Scientist: The target is ferric uptake regulation protein from Clostridia: MQTRGQKLTKQRLAIIRVLNESELPLTAEEIFLRVKEGNENTSLATVYRNLKNLVSAGLVVKSGLLDDKVQYRLQSAPHSHNLVCLGCHKVIQLSQCPLDCLTETIGQKEGFTVTEHRMELYGYCTDCGKKTAES
The starting antibody Fv, numbered sequentially along its heavy (H:) and light (L:) chains: VH: QVQLQQPGAELVKPGASVRLSCKASGYTFTKYWIYWVRQRPGQGLQSIGGINPKNGATNFNERFKTKATLTVDKSSSIAYLQLNSLTSEDSAVYYCTRLKQNRLIRTYDYWGQGTLVTVSA VL: DIQMTQTTSSLSASLGDRVTISCRASQDIGLGANWYQQKPDGTVKLLIYYAELVRSGVSSRFSGSGSGTDYSLTIKNLEQEDIATYFCQQYKSYPFTFGGGTKLEIK

Predicted structure:
């Protein structure tokens, strides 16, 4: 993970907290005001600097504009791993990423920070697999 | 102003089915997964499963795969938990909760008040 | 499944006290731990996430700490409203399992 190689500072954690608890993307000024409400000593310049670092670390993304000001949000969960049943067509999302170790290893070998991947597997759920086997 | 509203109680007979509702308001319903959590009397919290209202994808605790069915009604912003073939072992409080998640954080950030299901002959 | 263990099931303390509730994961979960409060009426709310971040609107009397496998919730200056059961939870892998809970009573 990106954060494994870098210690998150108290000010970066405060920004993460503000963004996590917002329903909407926020401008740097909105983030600054909310960090101050949390009694963290900071400046708008410090917020911009930490947002730049969080964006380059893949933890925050730029998510549009409000009145020509950049809005920011936390990066989405990094991946979607779906099992699709060809029999009954239900979709199951896996609760954990089977590829986390592999993507981390590939990233280290290639000098690359993997920020997301996607995987869909198609087949038959247990119930539909039993029906298929009996035919 | 995020709210998850659940009926307070359901009394059901053994062998029957029950469908529990969770009415979401104050946010964009399709943006967040809804999870269901069971609490038997005097016991802790146990995950049942969750559903993504956007596309219907589900994520189940293996223990509940045959007992529980999860659905949503997008137009009314309601999530449903159906419990089948009820026995006294299914008597519990059933909570719905919203999953807020991103790259670092996964939380059940808002909870319904819970529905007490009592299975009694 | 990753198990979360809260060895203290019940805790009694006085108003104004400081208490610490412990939680242990069966494997390394990093900072992927949350804490929830369940009031006697059954109401559940999120207090702490990412092991140490206090949710907005939650009293600063609450704090969380830990990493790896050991986590704790600390409540200082206990007040009557803190009567509740406290659950830790891991979210490293589904199912997102909870500890057994620690019931806090005030003398």
């Amino acid at each position: 993970m990106q954060t494994r190689g870098q210690k998150l500072t108290k000010q970066r954690l405060a920004i993460i907290r503000v963004l996590n608890e917002s329903e909407l993307p926020l401008t740097a000024e909105e983030i600054f005001l909310r960090v101050k409400e949390g009694n963290e000593n900071t400046s708008l310049a410090t917020v911009y600097r930490n947002l730049k670092n969080l964006v380059s670390a893949g933890l925050v993304v730029k998510s549009g504009l409000l009145d020509d000001k950049v809005q920011y949000r936390l990066q989405s969960a990094p991946h979607s791993h779906n099992l699709v049943c060809l029999g009954c067509h239900k979709v199951i999302q896996l609760s954990q990423c089977p590829l986390d170790c592999l993507t981390e290893t590939i990233g280290q070998k290639e000098g690359f920070t993997v920020t997301e991947h996607r995987m869909e597997l198609y087949g038959y759920c247990t119930d539909c697999g039993k029906k298929t086997a009996e035919s | 102003q995020v709210q998850l509203q659940q009926p307070g109680a359901e009394l059901v007979k053994p062998g029957a089915s029950v469908r529990l509702s969770c009415k979401a308001s104050g946010y964009t319903f399709t943006k967040y997964w809804i999870y269901w959590v069971r609490q038997r009397p005097g016991q802790g919290l146990q995950s049942i499963g969750g559903i993504n209202p956007k596309n219907g994808a589900t994520n189940f605790n293996e223990r509940f795969k045959t007992k529980a069915t999860l659905t949503v009604d997008k137009s009314s912003s309601i999530a449903y938990l159906q419990l089948n073939s009820l026995t006294s072992e299914d008597s519990a409080v059933y909570y719905c909760t919203r999953l807020k998640q991103n790259r670092l954080i996964r939380t059940y950030d808002y909870w319904g008040q819970g529905t007490l299901v009592t299975v009694s002959a | 499944d990753i198990q979360m263990t809260q060895t203290t099931s019940s805790l009694s303390a006085s108003l104004g006290d400081r208490v610490t509730i412990s939680c242990r994961a069966s494997q390394d979960i990093g900072l992927g731990a949350n804490w929830y409060q369940q009031k006697p009426d059954g109401t559940v709310k999120l207090l702490i996430y990412y092991a140490e971040l206090v949710r907005s609107g939650v009293s600063s009397r609450f704090s969380g700490s830990g990493s790896g496998t050991d986590y704790s919730l600390t409540i200082k200056n206990l007040e009557q409203e803190d009567i509740a059961t406290y659950f830790c939870q891991q979210y490293k892998s589904y199912p997102f399992t909870f500890g057994g809970g620690t019931k806090l009573e005030i003398k």

Colleague: All structures and binding effects here are computed estimates, not measurements.

Scientist: Does H:Asn102Asp make this binder stickier to the target?

Colleague: No, it is predicted to be less sticky. In CDR-H3, H:Asn102 hydrogen-bonds to target Asn20 and rests against target Leu74. Aspartate keeps only the leucine contact, perhaps because it lacks the amide's hydrogen-bond donor.

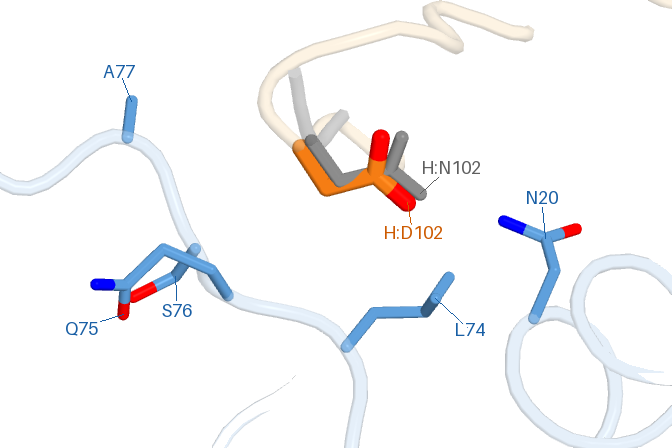
H:Asn102Asp near target Asn20 and Leu74, with the old side chain gray, the new one orange and target residues blue. Only one of the repeated predictions is pictured each time, with dashes for its possible hydrogen bonds; a bond that most other predictions lack is treated as absent in the text.

Scientist: Could H:Ile105Leu weaken the interaction?

Colleague: Unlikely; predicted binding stays similar. Both isomers sit against target Asn20 from CDR-H3, although H:Thr58 loses its hydrogen bonds to target Val91. The starting design remains the incumbent.

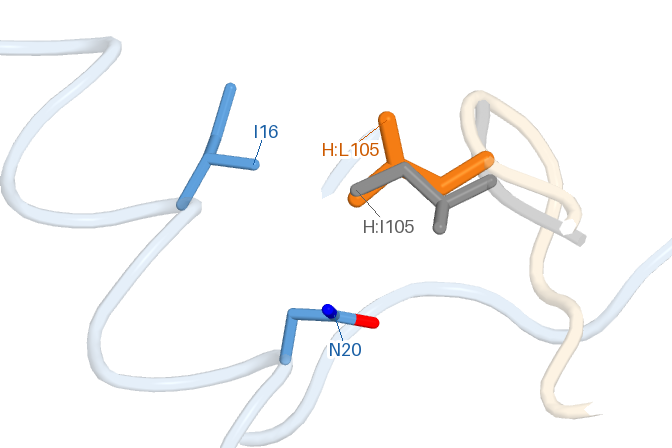
H:Ile105Leu beside target Ile16 and Asn20.

Scientist: What would you anticipate from L:Tyr49Leu?

Colleague: A decline in predicted binding. This framework tyrosine lies against Asn20 and Glu21 on a target helix and hydrogen-bonds to the glutamate. Leucine, shorter and without a hydroxyl, only grazes Asn20. New light-chain contacts with target Gln6 and Lys7 apparently cannot compensate.

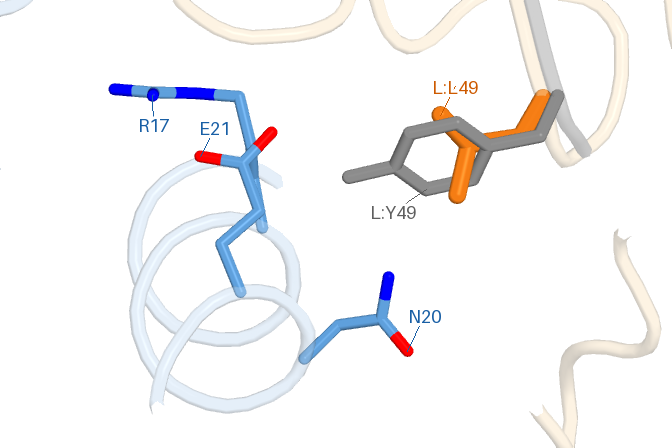
L:Tyr49Leu with target Arg17, Asn20 and Glu21.

Scientist: Would the L:Tyr49Arg variant lose grip on the target?

Colleague: Yes, its grip is expected to loosen greatly. No reliable bound arrangement emerges, so there are no new contacts to compare. With both leucine and arginine faring worse, I infer that the site favors tyrosine's ring and hydroxyl.

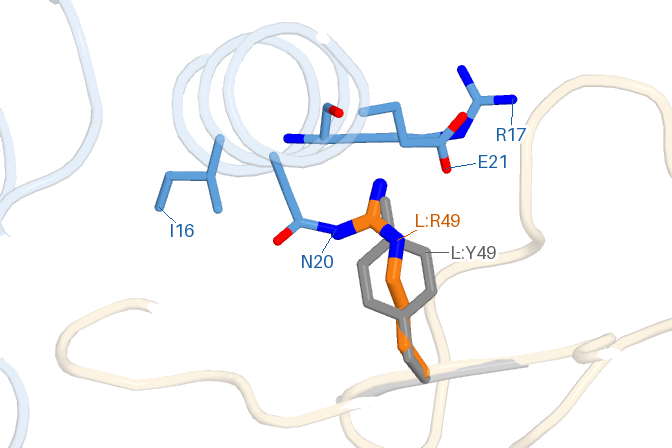
L:Tyr49Arg laid onto the earlier pose, near target Arg17, Asn20 and Glu21.

Scientist: Briefly, what is the expected effect of L:Gly32Phe?

Colleague: It is expected to enhance binding. Glycine at this CDR-L1 position makes no stable contact, whereas phenylalanine reaches target Thr3, Arg4 and Gly5, and L:Tyr50 also meets Gly5. The ring probably supplies a surface for the target's N-terminal stretch. This becomes the incumbent.

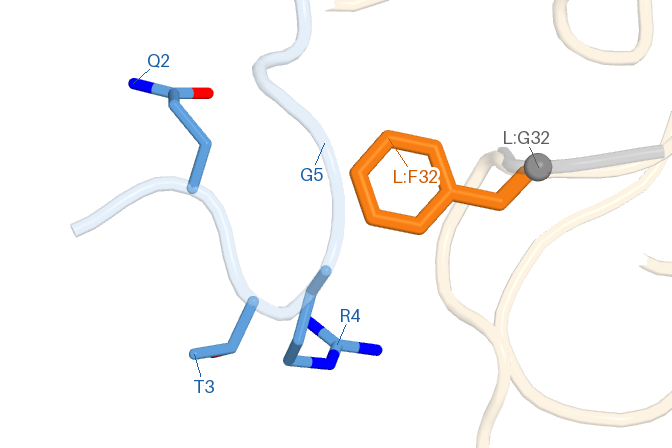
L:Gly32Phe with target Thr3, Arg4 and Gly5.

Scientist: Does H:Arg103Ile make it stickier?

Colleague: Yes, stickier in the prediction. This CDR-H3 residue keeps its packing and backbone hydrogen bond with target Gln75. Isoleucine gives up arginine's bond to the backbone of target Thr115 but nestles against target Met1 and Leu59, greasy neighbors that plausibly suit it. The replacement is carried forward.

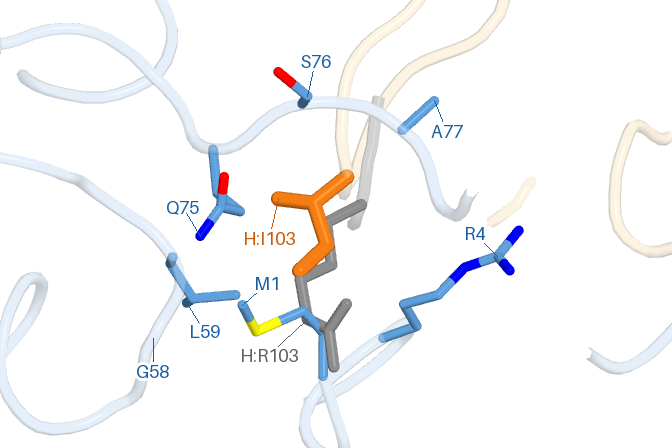
H:Arg103Ile among target Met1, Leu59 and Gln75.

Scientist: Could H:Ile105Leu weaken the interaction in this new incumbent?

Colleague: Yes, it likely weakens it. Leucine still meets target Asn20, but the pose shifts: H:Leu104 leaves target Leu59, and L:Phe32 leaves target Arg4 and Gly5. The local contact doesn't explain this, but a replacement tolerated in one background may be costly in another.

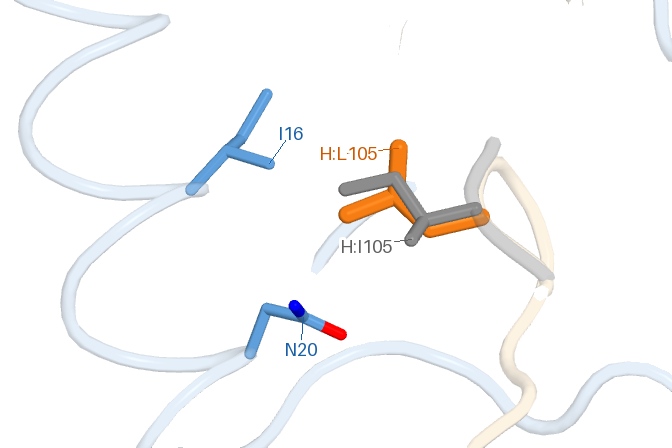
H:Ile105Leu near target Ile16 and Asn20, with the old binder laid onto the new pose.

Scientist: What would you anticipate from L:Lys92Asp?

Colleague: Essentially no change in predicted binding. The CDR-L3 lysine has no lasting contact, while aspartate forms a salt bridge with target Arg4, and the backbone of L:Asp28 bonds to that arginine too. The charges match, yet the contacts bring no clear gain, so the incumbent stays.

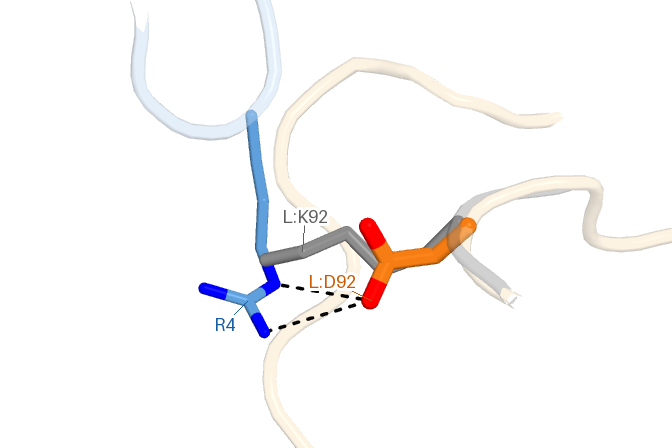
L:Lys92Asp near target Arg4, with the old binder laid onto the new pose.

Scientist: Would H:Arg106Leu + L:Arg55Gln lose grip?

Colleague: Yes, the modelled grip loosens. H:Arg106 in CDR-H3 only brushes target Ala77 and Pro78, and leucine makes no persistent contact. L:Arg55 in CDR-L2 skims target Arg17 and Glu21; glutamine skims just Arg17. Meanwhile, H:Arg98 loses its salt bridge to target Glu23, and L:Tyr49 loses Glu21. Removing positive charge near these glutamates may hurt, but neither replacement can be blamed alone.

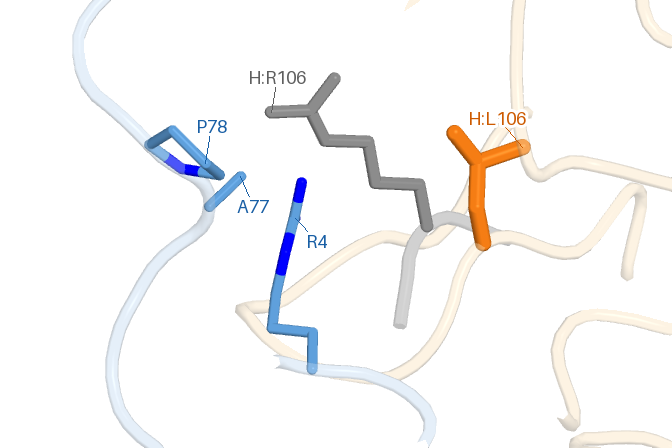
H:Arg106Leu with target Arg4, Ala77 and Pro78.

Scientist: What is the expected effect of H:Thr107Tyr?

Colleague: No appreciable effect on binding is expected. Threonine in CDR-H3 has no regular contact, while the longer tyrosine hydrogen-bonds to target Asn20. However, H:Tyr32 and H:Arg98 lose their bonds to target Glu23, possibly cancelling the gain.

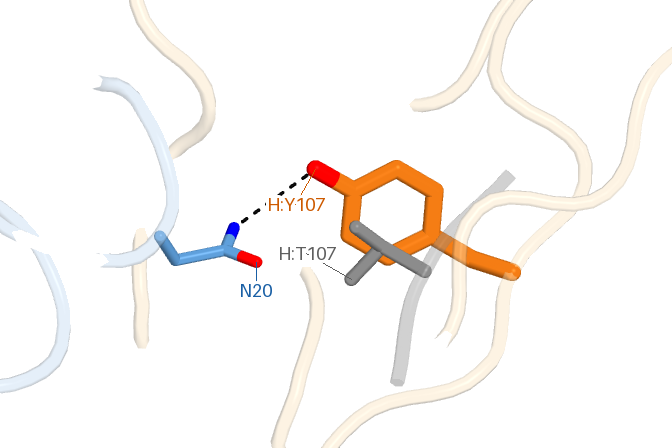
H:Thr107Tyr with target Asn20.

Scientist: Does H:Gln101Val make the binder stickier?

Colleague: No, it is predicted to be about equally sticky. The CDR-H3 glutamine leans on target Ala77, which the shorter valine hardly reaches, while H:Ala57 regains contact with target Val91. The Ala77 contact may contribute little.

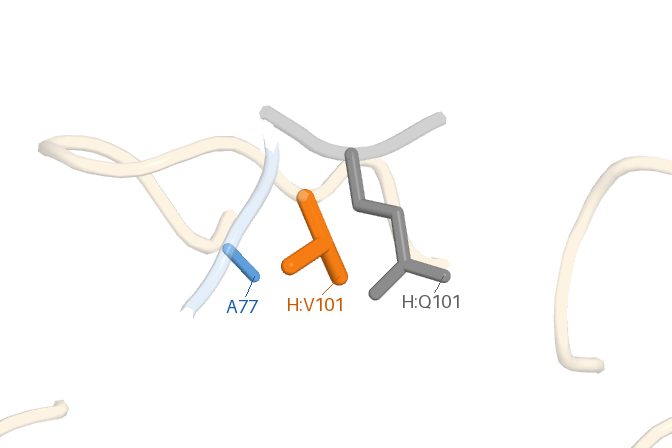
H:Gln101Val beside target Ala77.

Scientist: Could H:Ile103Leu + L:Phe32Asp weaken the interaction?

Colleague: Yes, it likely does. Leucine holds target Gln75 but loses target Met1 and Leu59. Aspartate loses the ring's contacts with target Arg4 and Gly5, forming no salt bridge, and L:Tyr50 lets go of target Gly5 and Gln6. Both sites shed packing, so either replacement could be responsible.

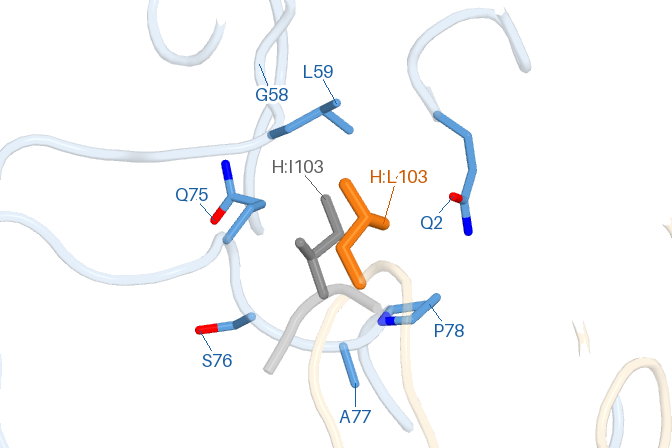
H:Ile103Leu near target Leu59 and Gln75.

Scientist: What would you anticipate from L:Gly30Ala + L:Lys92Asp?

Colleague: An improvement in predicted binding. Neither original residue holds the target steadily. Now the CDR-L1 alanine presses against target Arg4 while aspartate makes a salt bridge to it. H:Thr58 gains backbone hydrogen bonds with target Val91 and Gln93, though L:Phe32 loses target Arg4 and Gly5. Since aspartate alone changes little, alanine seems to matter, by itself or in partnership. Both enter the incumbent.

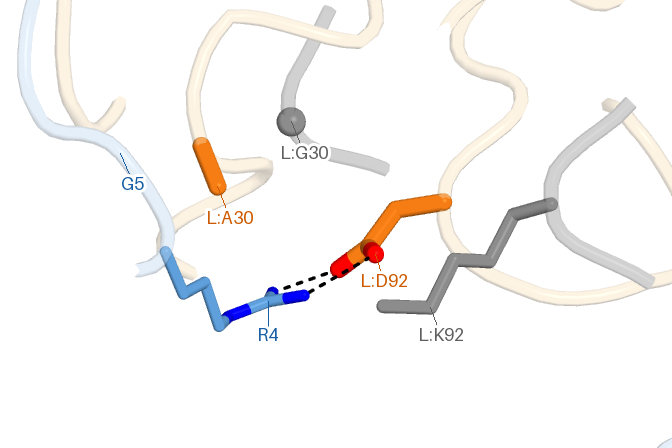
L:Gly30Ala + L:Lys92Asp with target Arg4 and Gly5.

Scientist: Would L:Tyr50His lose grip?

Colleague: No, its predicted grip stays about the same. The CDR-L2 tyrosine rests on target Leu13, which the smaller histidine scarcely meets, suggesting that this contact is not critical. The incumbent stands.

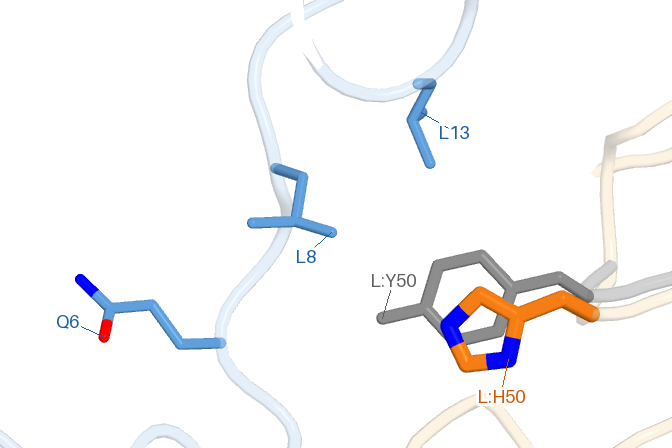
L:Tyr50His near target Gln6, Leu8 and Leu13.

Scientist: Which design is best overall?

Colleague: The one carrying H:Arg103Ile + L:Gly30Ala + L:Gly32Phe + L:Lys92Asp, predicted to bind far better than the start, with a confidently modelled interface.
Its sequence is: VH: QVQLQQPGAELVKPGASVRLSCKASGYTFTKYWIYWVRQRPGQGLQSIGGINPKNGATNFNERFKTKATLTVDKSSSIAYLQLNSLTSEDSAVYYCTRLKQNILIRTYDYWGQGTLVTVSA VL: DIQMTQTTSSLSASLGDRVTISCRASQDIALFANWYQQKPDGTVKLLIYYAELVRSGVSSRFSGSGSGTDYSLTIKNLEQEDIATYFCQQYDSYPFTFGGGTKLEIK

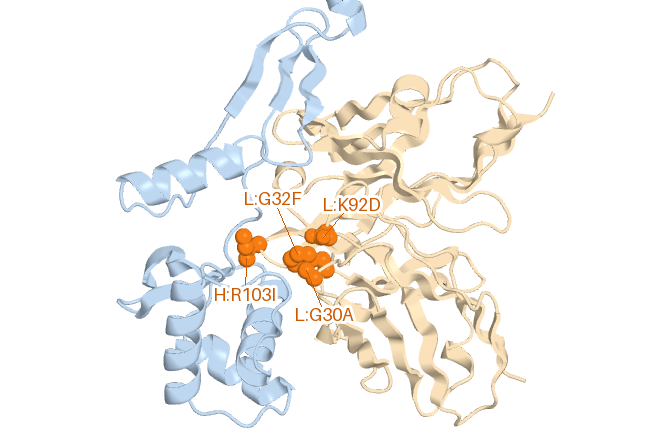
The final complex, with the target pale blue, the binder pale orange and side chains differing from the start as orange spheres.

Scientist: So what does this target want from a binder?

Colleague: The predictions favor tyrosine at L:49 against target Asn20 and Glu21, a neutral amide at H:102 bonding to Asn20, and isoleucine at H:103 against target Leu59 and Gln75. At target Arg4, they favor a small nonpolar side chain at L:30 together with an acid at L:92. Phenylalanine at L:32 helps when introduced, though its contacts fade in the final design. H:Thr58 adds backbone pairing with the target strand at Val91 and Gln93, while H:101, H:107 and L:50 appear more tolerant.

The predictions argue against leucine and especially arginine at L:49, aspartate at H:102, and leucine at H:105 in the later background. They also disfavor removing H:Arg106 and L:Arg55 together, or pairing leucine at H:103 with aspartate at L:32.